# Reading a nanobody interface on an MGMT family protein

The surface this nanobody covers has two neighboring parts. One is a helical face rich in charged and polar side chains, and the other is a more hydrophobic patch where the end of a second helix meets the C-terminal tail. The target is an MGMT family protein from Hallella, possibly a single domain of it.

Target sequence: MKDAKADKRREFVEAVYDIVRQIPTGRVLTYGQVATLAGCPHHARQVGFWLSRVPEDMHLPCHRVINSAGRLSPVFPEQRERLVQDGVLFKSNGCVDMNRCQWKL

Starting nanobody: QVQLQESGGGLVQAGGSLRLSCAASGNIFSIYSTGWYRQAPGKEREFVAAIFVGGITAYADSVKGRFTISRDNAKNTVYLQMNSLKPEDTAVYYCASNGGTYWGQGTQVTVSS

Computed backbone of the complex, before any changes:
Amino acid sequence: MKDAKADKRREFVEAVYDIVRQIPTGRVLTYGQVATLAGCPHHARQVGFWLSRVPEDMHLPCHRVINSAGRLSPVFPEQRERLVQDGVLFKSNGCVDMNRCQWKL
Amino acid sequence: QVQLQESGGGLVQAGGSLRLSCAASGNIFSIYSTGWYRQAPGKEREFVAAIFVGGITAYADSVKGRFTISRDNAKNTVYLQMNSLKPEDTAVYYCASNGGTYWGQGTQVTVSS
Repeated sequence: MKDAKADKRREFVEAVYDIVRQIPTGRVLTYGQVATLAGCPHHARQVGFWLSRVPEDMHLPCHRVINSAGRLSPVFPEQRERLVQDGVLFKSNGCVDMNRCQWKL
Repeated sequence: QVQLQESGGGLVQAGGSLRLSCAASGNIFSIYSTGWYRQAPGKEREFVAAIFVGGITAYADSVKGRFTISRDNAKNTVYLQMNSLKPEDTAVYYCASNGGTYWGQGTQVTVSS
């Protein structure tokens, strides 16, 4: 029998990847929304942890996941450019225009 | 190996209803989101509805209030209840899981005026 805790962790990671893959071009989700959609609403930090470790060759649109304030990650310098290429709108304070760009589920 | 099989399509008068089913060969609906997509002749495939692992649903604006997605994990089946059908709903409807990694073969829905 396999470790049930490791199986649950793997299922969470797969659910996170599944959700991120589906974020439409021009839309964003928050870390908390991803966690909620994955069935684990208290695991927003774990979403961030696993998204920072996605292999490059998976081609997941991780740039479309941002914090609840609409602020981009300071350690992801390409994120703004990729979001602009997607058609995501920004407010004058540098945050994503969440009213227009948050994927409403 | 995961297989998805759609059923429930057919010909229906405008204003009518149909219920589509998507049955899975494996226990994937507890792990992955599942969605319905449709493609009309000469058009690109478009999103219709999805149900996520946590139970949250999403709908395209064109179908909100008319279509309902649901899931029965015990039967490994996802449903699309389609009410108040319009001729513009005519399309091949596809079930997809894991963000489009797995696709069914599609079922034709035709809505006549």

Numbering runs sequentially along each chain, without an antibody scheme. All structures and binding effects here are computed, and none comes from experiment. Each trial mutates the parent, meaning the best design so far. Mutations always refer to the binder.

## CDR1 and CDR2 across the two helices

Trial 1 combines S33N in CDR1 with G54S and I56V in CDR2, and is expected to reduce affinity sharply. In the parent, Ser33 hydrogen-bonds to the target's Asp18 and Gln22, Gly54 makes a backbone hydrogen bond with target Leu37, and Ile56 rests against that leucine. The variant has no reliable binding pose, perhaps because both hydrogen-bonding sites change at once.

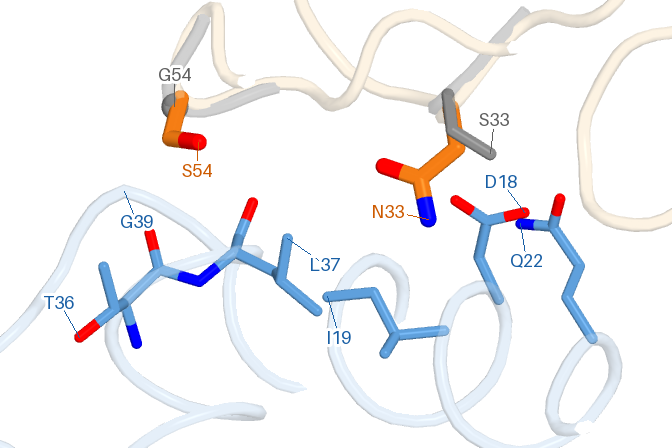
S33N and G54S, overlaid on the parent's pose near target Asp18, Gln22 and Leu37, with old side chains gray, new ones orange and target residues blue. Here and below, any dashes link polar atoms that lie close in one sampled model; the description keeps to bonds found in a majority of the models.

## The loops facing Glu14, Asp18 and Arg21

Trial 2 makes T34A in CDR1, A58V in CDR2 and N98K in CDR3, and comes out ahead in the prediction. Position 34 has no consistent target contact before or after, and position 58 still only grazes target Leu105. Lys98 gives up asparagine's hydrogen bond to target Arg21 for faint contact with Glu14, Asp18 and Arg21. A positive charge may suit the two acidic residues, but the contacts do not clearly explain the gain. All three mutations enter the parent.

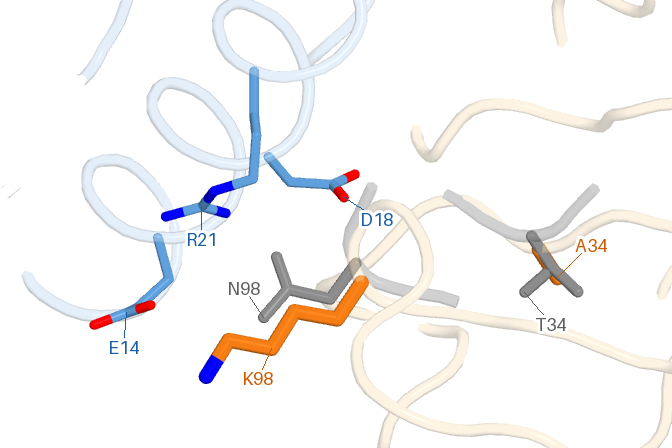
N98K and T34A, shown with target Glu14, Asp18 and Arg21.

In trial 3, Y32T and S33A in CDR1 join V53I in CDR2. The variant ranks far lower and cannot be placed with confidence. The parent's Tyr32 hydrogen-bonds to target Glu14 and lies against Glu14 and Asp18, a reach threonine probably lacks. Alanine removes the hydroxyl at 33, while isoleucine adds bulk where Val53 meets target Ala38.

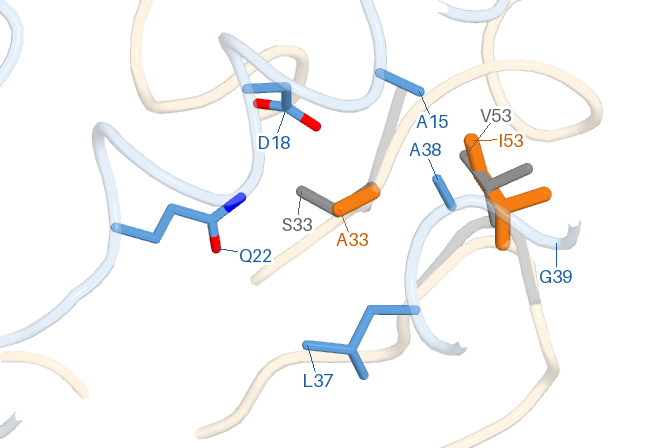
V53I and S33A, shown with target Asp18, Gln22 and Ala38.

Trial 4 pairs S33F with K98S, which is expected to hurt badly. No dependable pose remains. Lys98 has only light contacts to lose, so the likelier problem is a bulky ring replacing the serine that bonds to target Asp18 and Gln22.

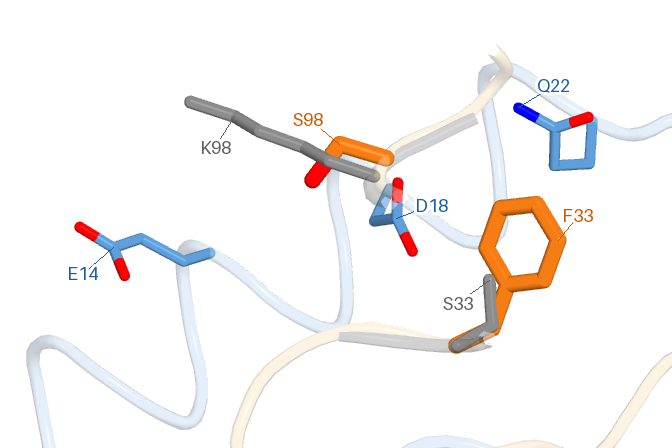
S33F and K98S, shown with target Glu14, Asp18 and Gln22.

Y32W, S33I and K98S, in trial 5, are computed to be strongly unfavorable. Both CDR1 hydroxyls disappear, along with a positive charge near the target's acidic face. Tryptophan can donate a hydrogen bond, but with different geometry from tyrosine, and the isoleucine side chain cannot make one. The binding mode becomes uncertain.

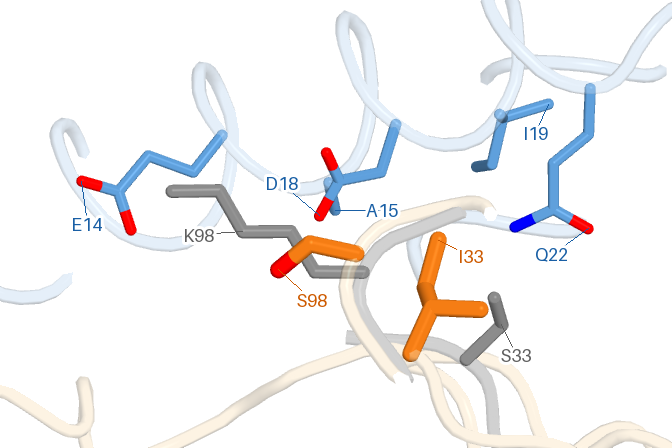
S33I and K98S, shown with target Glu14, Asp18 and Ile19.

## Backbone contacts at Leu37 and Asp18

Trial 6 introduces G54R, K98N and G99P, and falls far behind in the prediction, without a credible pose. Both glycines of the parent bind through their backbones: Gly54 to target Leu37, and Gly99 in CDR3 to target Asp18. Arginine may crowd the first site, while proline restricts the backbone and has no amide hydrogen to donate. Position 98 merely returns to its starting residue.

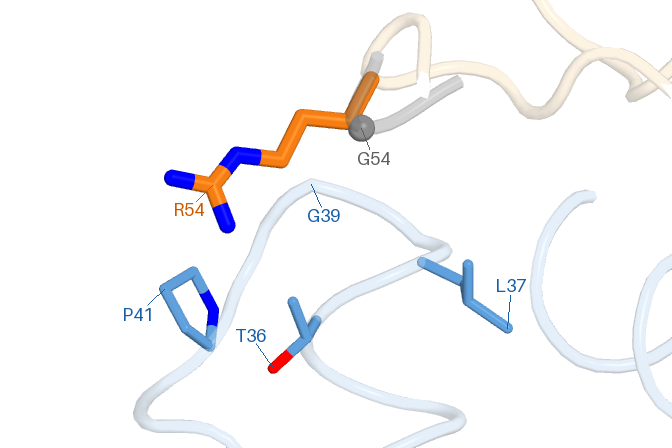
G54R, shown with target Thr36, Leu37 and Gly39.

## Gln22, Ala38 and the C-terminal tail

Trial 7 combines S33T with V58R and is expected to enhance affinity greatly. Thr33 keeps serine's hydrogen bonds to target Asp18 and Gln22, and with its extra methyl group it now packs against Gln22 too. Where Val58 only brushed target Leu105, Arg58 lies against Trp103, a natural partner for a long, cationic side chain. The binder's Phe52 also gains contact with Leu105, although Gly99 loses its bond to Asp18. Added packing plausibly outweighs that loss, but neither mutation can be credited alone. Both are carried forward.

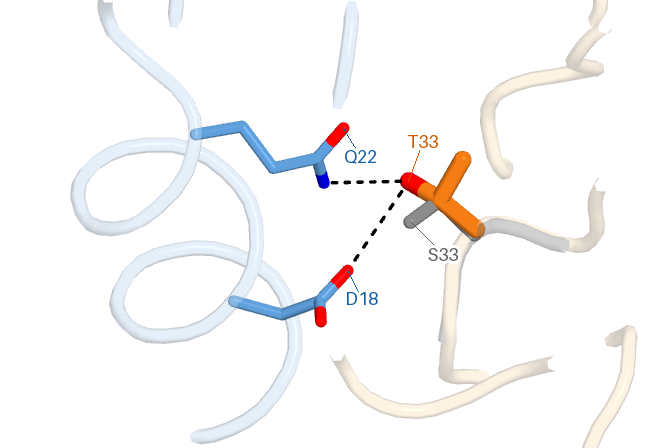
S33T, shown with target Asp18 and Gln22.

With T33A, V53I and I56V, trial 8 ranks far below this new parent. Alanine lacks the hydroxyl and methyl that threonine presents to the polar helix. The other two mutations resize the side chains touching target Ala38 and Leu37. No trustworthy pose emerges, echoing trial 3, which also has Ala33 and Ile53.

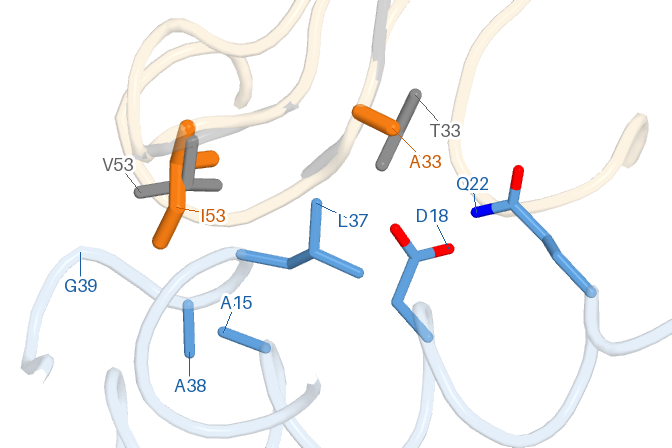
T33A and V53I, shown with target Asp18, Gln22 and Ala38.

Trial 9 makes T33G, I56N and R58V, and a large loss is predicted. Glycine removes the side chain facing target Asp18 and Gln22, asparagine puts a polar group beside hydrophobic Leu37, and valine is probably too short to reach Trp103. Any of these could explain why the pose is unresolved.

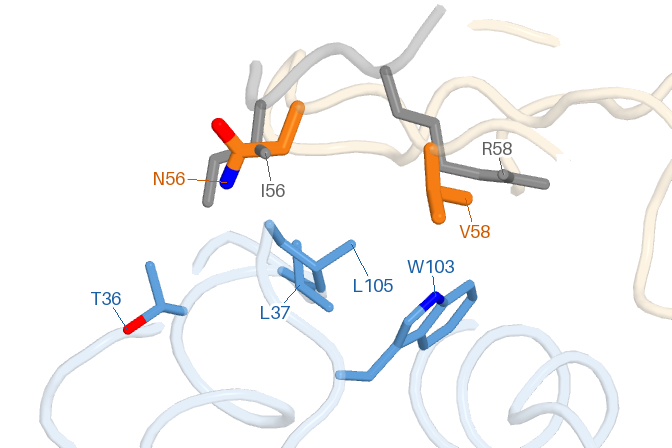
R58V and I56N, shown with target Leu37, Trp103 and Leu105.

In trial 10, I31L, V53L and R58F are expected to hurt substantially. The parent's Ile31, in CDR1, touches target Glu11, while Val53 meets Ala38 and Arg58 meets Trp103. All three replacements are hydrophobic, yet the variant finds no reliable placement. Side-chain shape, or the lost charge at 58, may matter more than hydrophobicity alone.

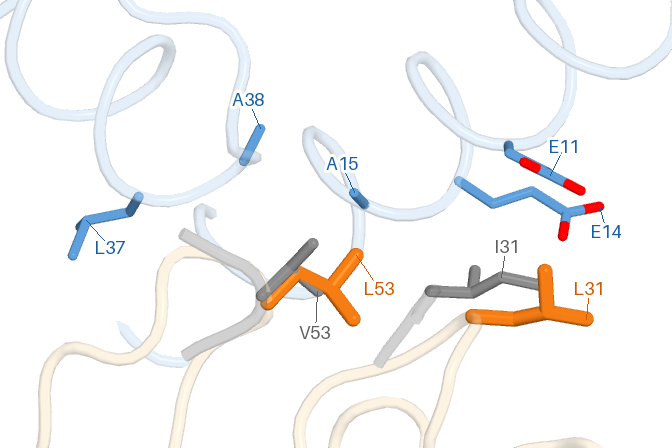
V53L and I31L, shown with target Glu11 and Ala38.

## The hydrophobic patch around Leu37

Y32K, T33R and F52V make up trial 11, which is computed to be highly unfavorable. The parent's Phe52, in CDR2, contacts target Ile19, Leu37, Trp103 and Leu105, a span valine is unlikely to cover. Lysine and arginine complement the acidic helix in charge, but replace two residues already hydrogen-bonded to it. The prediction offers no firm pose.

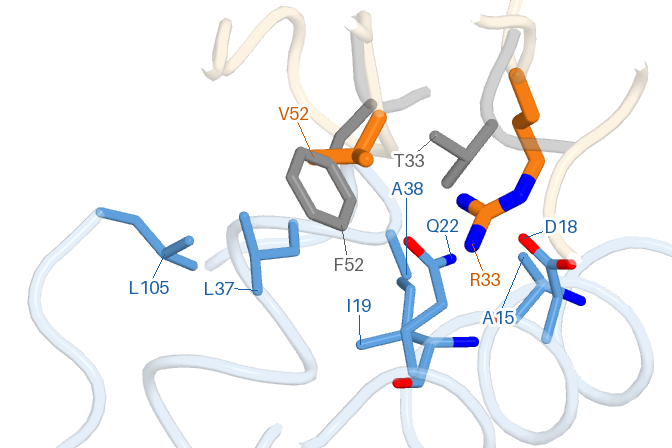
T33R and F52V, overlaid on the parent's pose near target Asp18, Ile19 and Leu37.

Trial 12 brings together F52Y, R58G and G99A, and comes out far behind in the prediction. Here the binder shifts. Tyr52 keeps target Ile19 and Leu37 and hydrogen-bonds to Gln22, but loses Trp103 and Leu105, which Gly58 scarcely reaches. Ala99 packs against Glu14 and Asp18, and the binder's framework residues Tyr37 and Phe47 meet Gln22. Meanwhile, the binder's Tyr32 leaves Glu14 and Asp18 for Glu11. The new contacts apparently do not repay those lost.

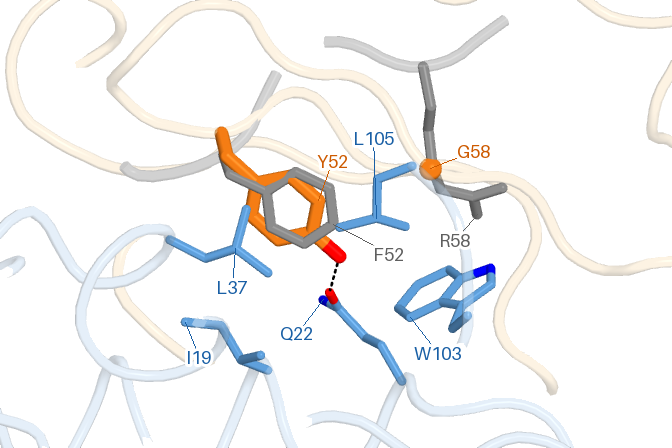
F52Y and R58G, shown with target Gln22, Trp103 and Leu105.

Trial 13 changes CDR2 alone, through F52W, G54Y and I56L, and is expected to reduce affinity severely. All three parent residues contact target Leu37. Two larger rings and a differently branched side chain may prevent that close approach, and the variant has no convincing pose.

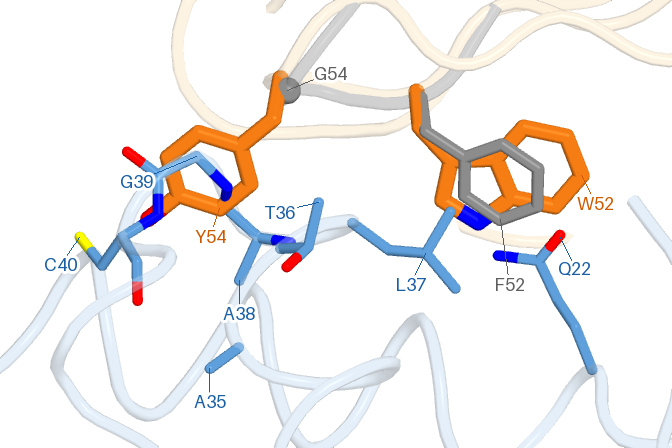
F52W and G54Y, overlaid on the parent's pose near target Thr36, Leu37 and Ala38.

For trial 14 the mutations are G54W, R58N and G99Y, and the design ranks much lower, with its placement uncertain. Tryptophan may obstruct the backbone bond to target Leu37, and asparagine offers Trp103 less surface than arginine does. Tyrosine replaces a glycine that only skims Asp18, and its own effect cannot be separated out.

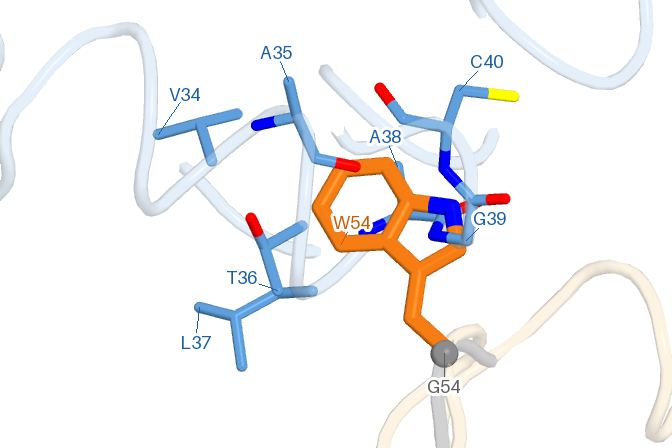
G54W, overlaid on the parent's pose near target Thr36, Leu37 and Gly39.

Trial 15 pairs T33V with G54P and is predicted to be strongly unfavorable. Valine has threonine's shape but no hydroxyl for the polar site at target Asp18 and Gln22. Proline constrains the backbone that bonds to Leu37. Either change could account for the lack of a reliable pose.

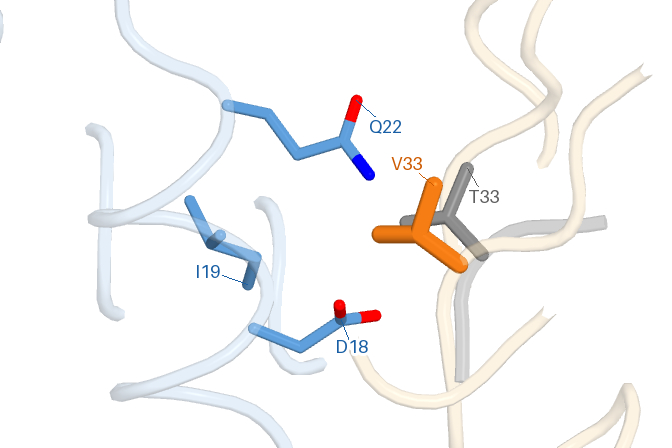
T33V, shown with target Asp18, Ile19 and Gln22.

## The polar helix and the adjoining patch

Trial 16 introduces I56V, G99Y and G100R, which together are expected to help. Val56 keeps isoleucine's contact with target Leu37. Tyr99 restores the backbone hydrogen bond to Asp18 and packs against Arg21 and Gln22, whose long side chains offer a surface for a ring. Position 100, in CDR3, makes no sustained target contact as either residue. The contacts point to Tyr99, though no variant isolates it, and all three mutations are kept. Since Val56 and Tyr99 work here, their earlier losses probably reflect the accompanying mutations.

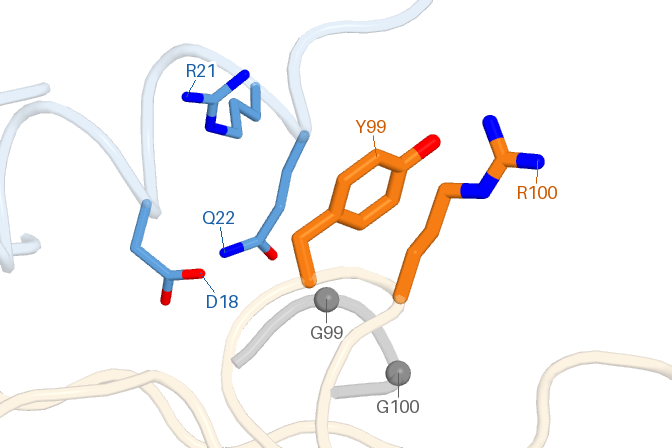
G99Y and G100R, shown with target Asp18, Arg21 and Gln22.

Trial 17, with Y32W, T33E and R58K, lands far behind in the prediction and yields no secure pose. Glutamate puts a negative charge beside target Asp18, and tryptophan replaces the tyrosine bonded to Glu14. Lysine retains the charge at 58 but lacks the flat guanidinium group of arginine, which in this parent contacts both Trp103 and Leu105.

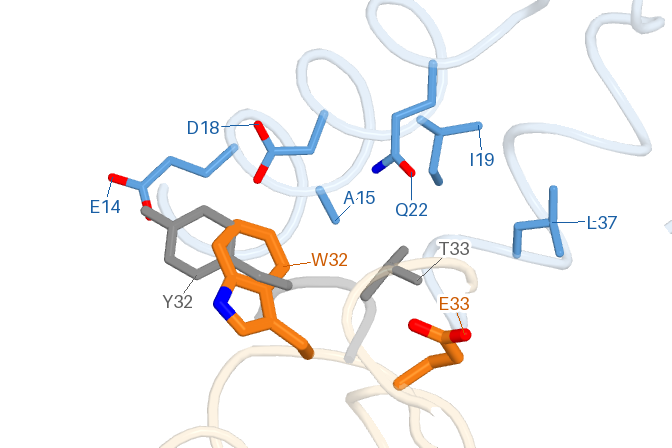
Y32W and T33E, shown with target Glu14, Asp18 and Gln22.

In trial 18, F52V and R58M are expected to reduce affinity greatly. The parent's Phe52 now touches target Ile19, Leu37 and Leu105, while Arg58 covers Trp103 and Leu105. Shrinking one and removing the other's charged end probably weakens the hold on this patch, and the binder can no longer be placed reliably.

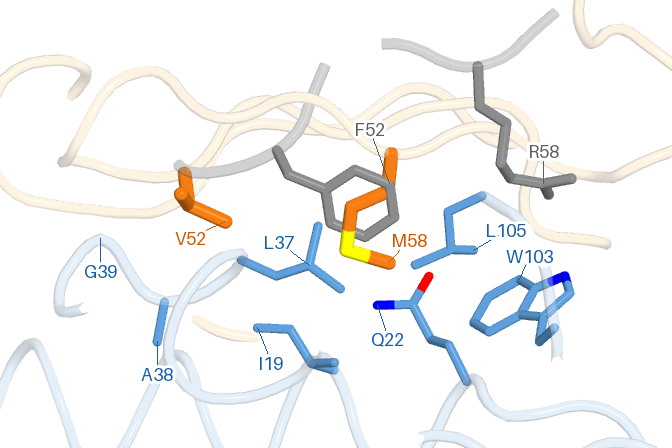
F52V and R58M, shown with target Ile19, Leu37, Trp103 and Leu105.

## What this target wants from a binder

The best design comes from trial 16. It carries S33T, T34A, I56V, A58R, N98K, G99Y and G100R, ranks far higher than the start, and has a confidently predicted interface.

Final nanobody: QVQLQESGGGLVQAGGSLRLSCAASGNIFSIYTAGWYRQAPGKEREFVAAIFVGGVTRYADSVKGRFTISRDNAKNTVYLQMNSLKPEDTAVYYCASKYRTYWGQGTQVTVSS

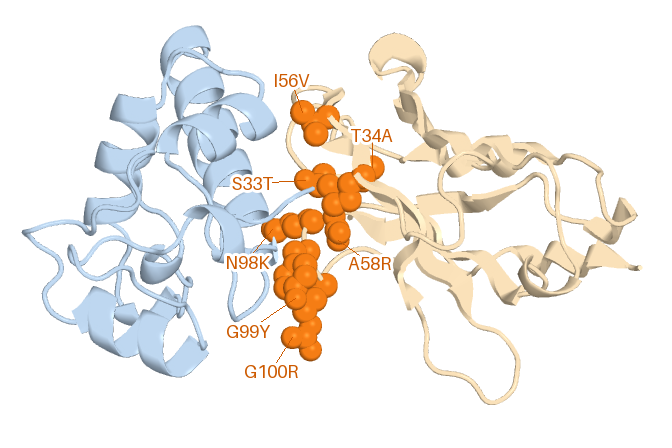
The final complex, with the target pale blue, the binder pale orange and side chains that differ from the start as orange spheres.

On the target's polar helix, the predictions favor a small hydroxyl-bearing residue at binder position 33, with threonine in the best design, bonding to Asp18 and Gln22. Beside it they favor Ile31 against Glu11, Tyr32 against Glu14 and Asp18, and Tyr99 across Arg21 and Gln22.

On the hydrophobic patch, they favor Phe52 against target Ile19, Leu37 and Leu105, compact Val53 against Ala38, and Gly54 for a close backbone approach to Leu37. Position 56 accepts valine or isoleucine, and Arg58 supplies the reach to Trp103 and Leu105.

The predictions argue against losing the hydroxyl at 33, enlarging 53, adding a side chain at 54, or replacing Tyr32, Phe52 or Arg58. Because every trial changes several residues, these preferences are inferred from combinations, with the most repeated support at position 33.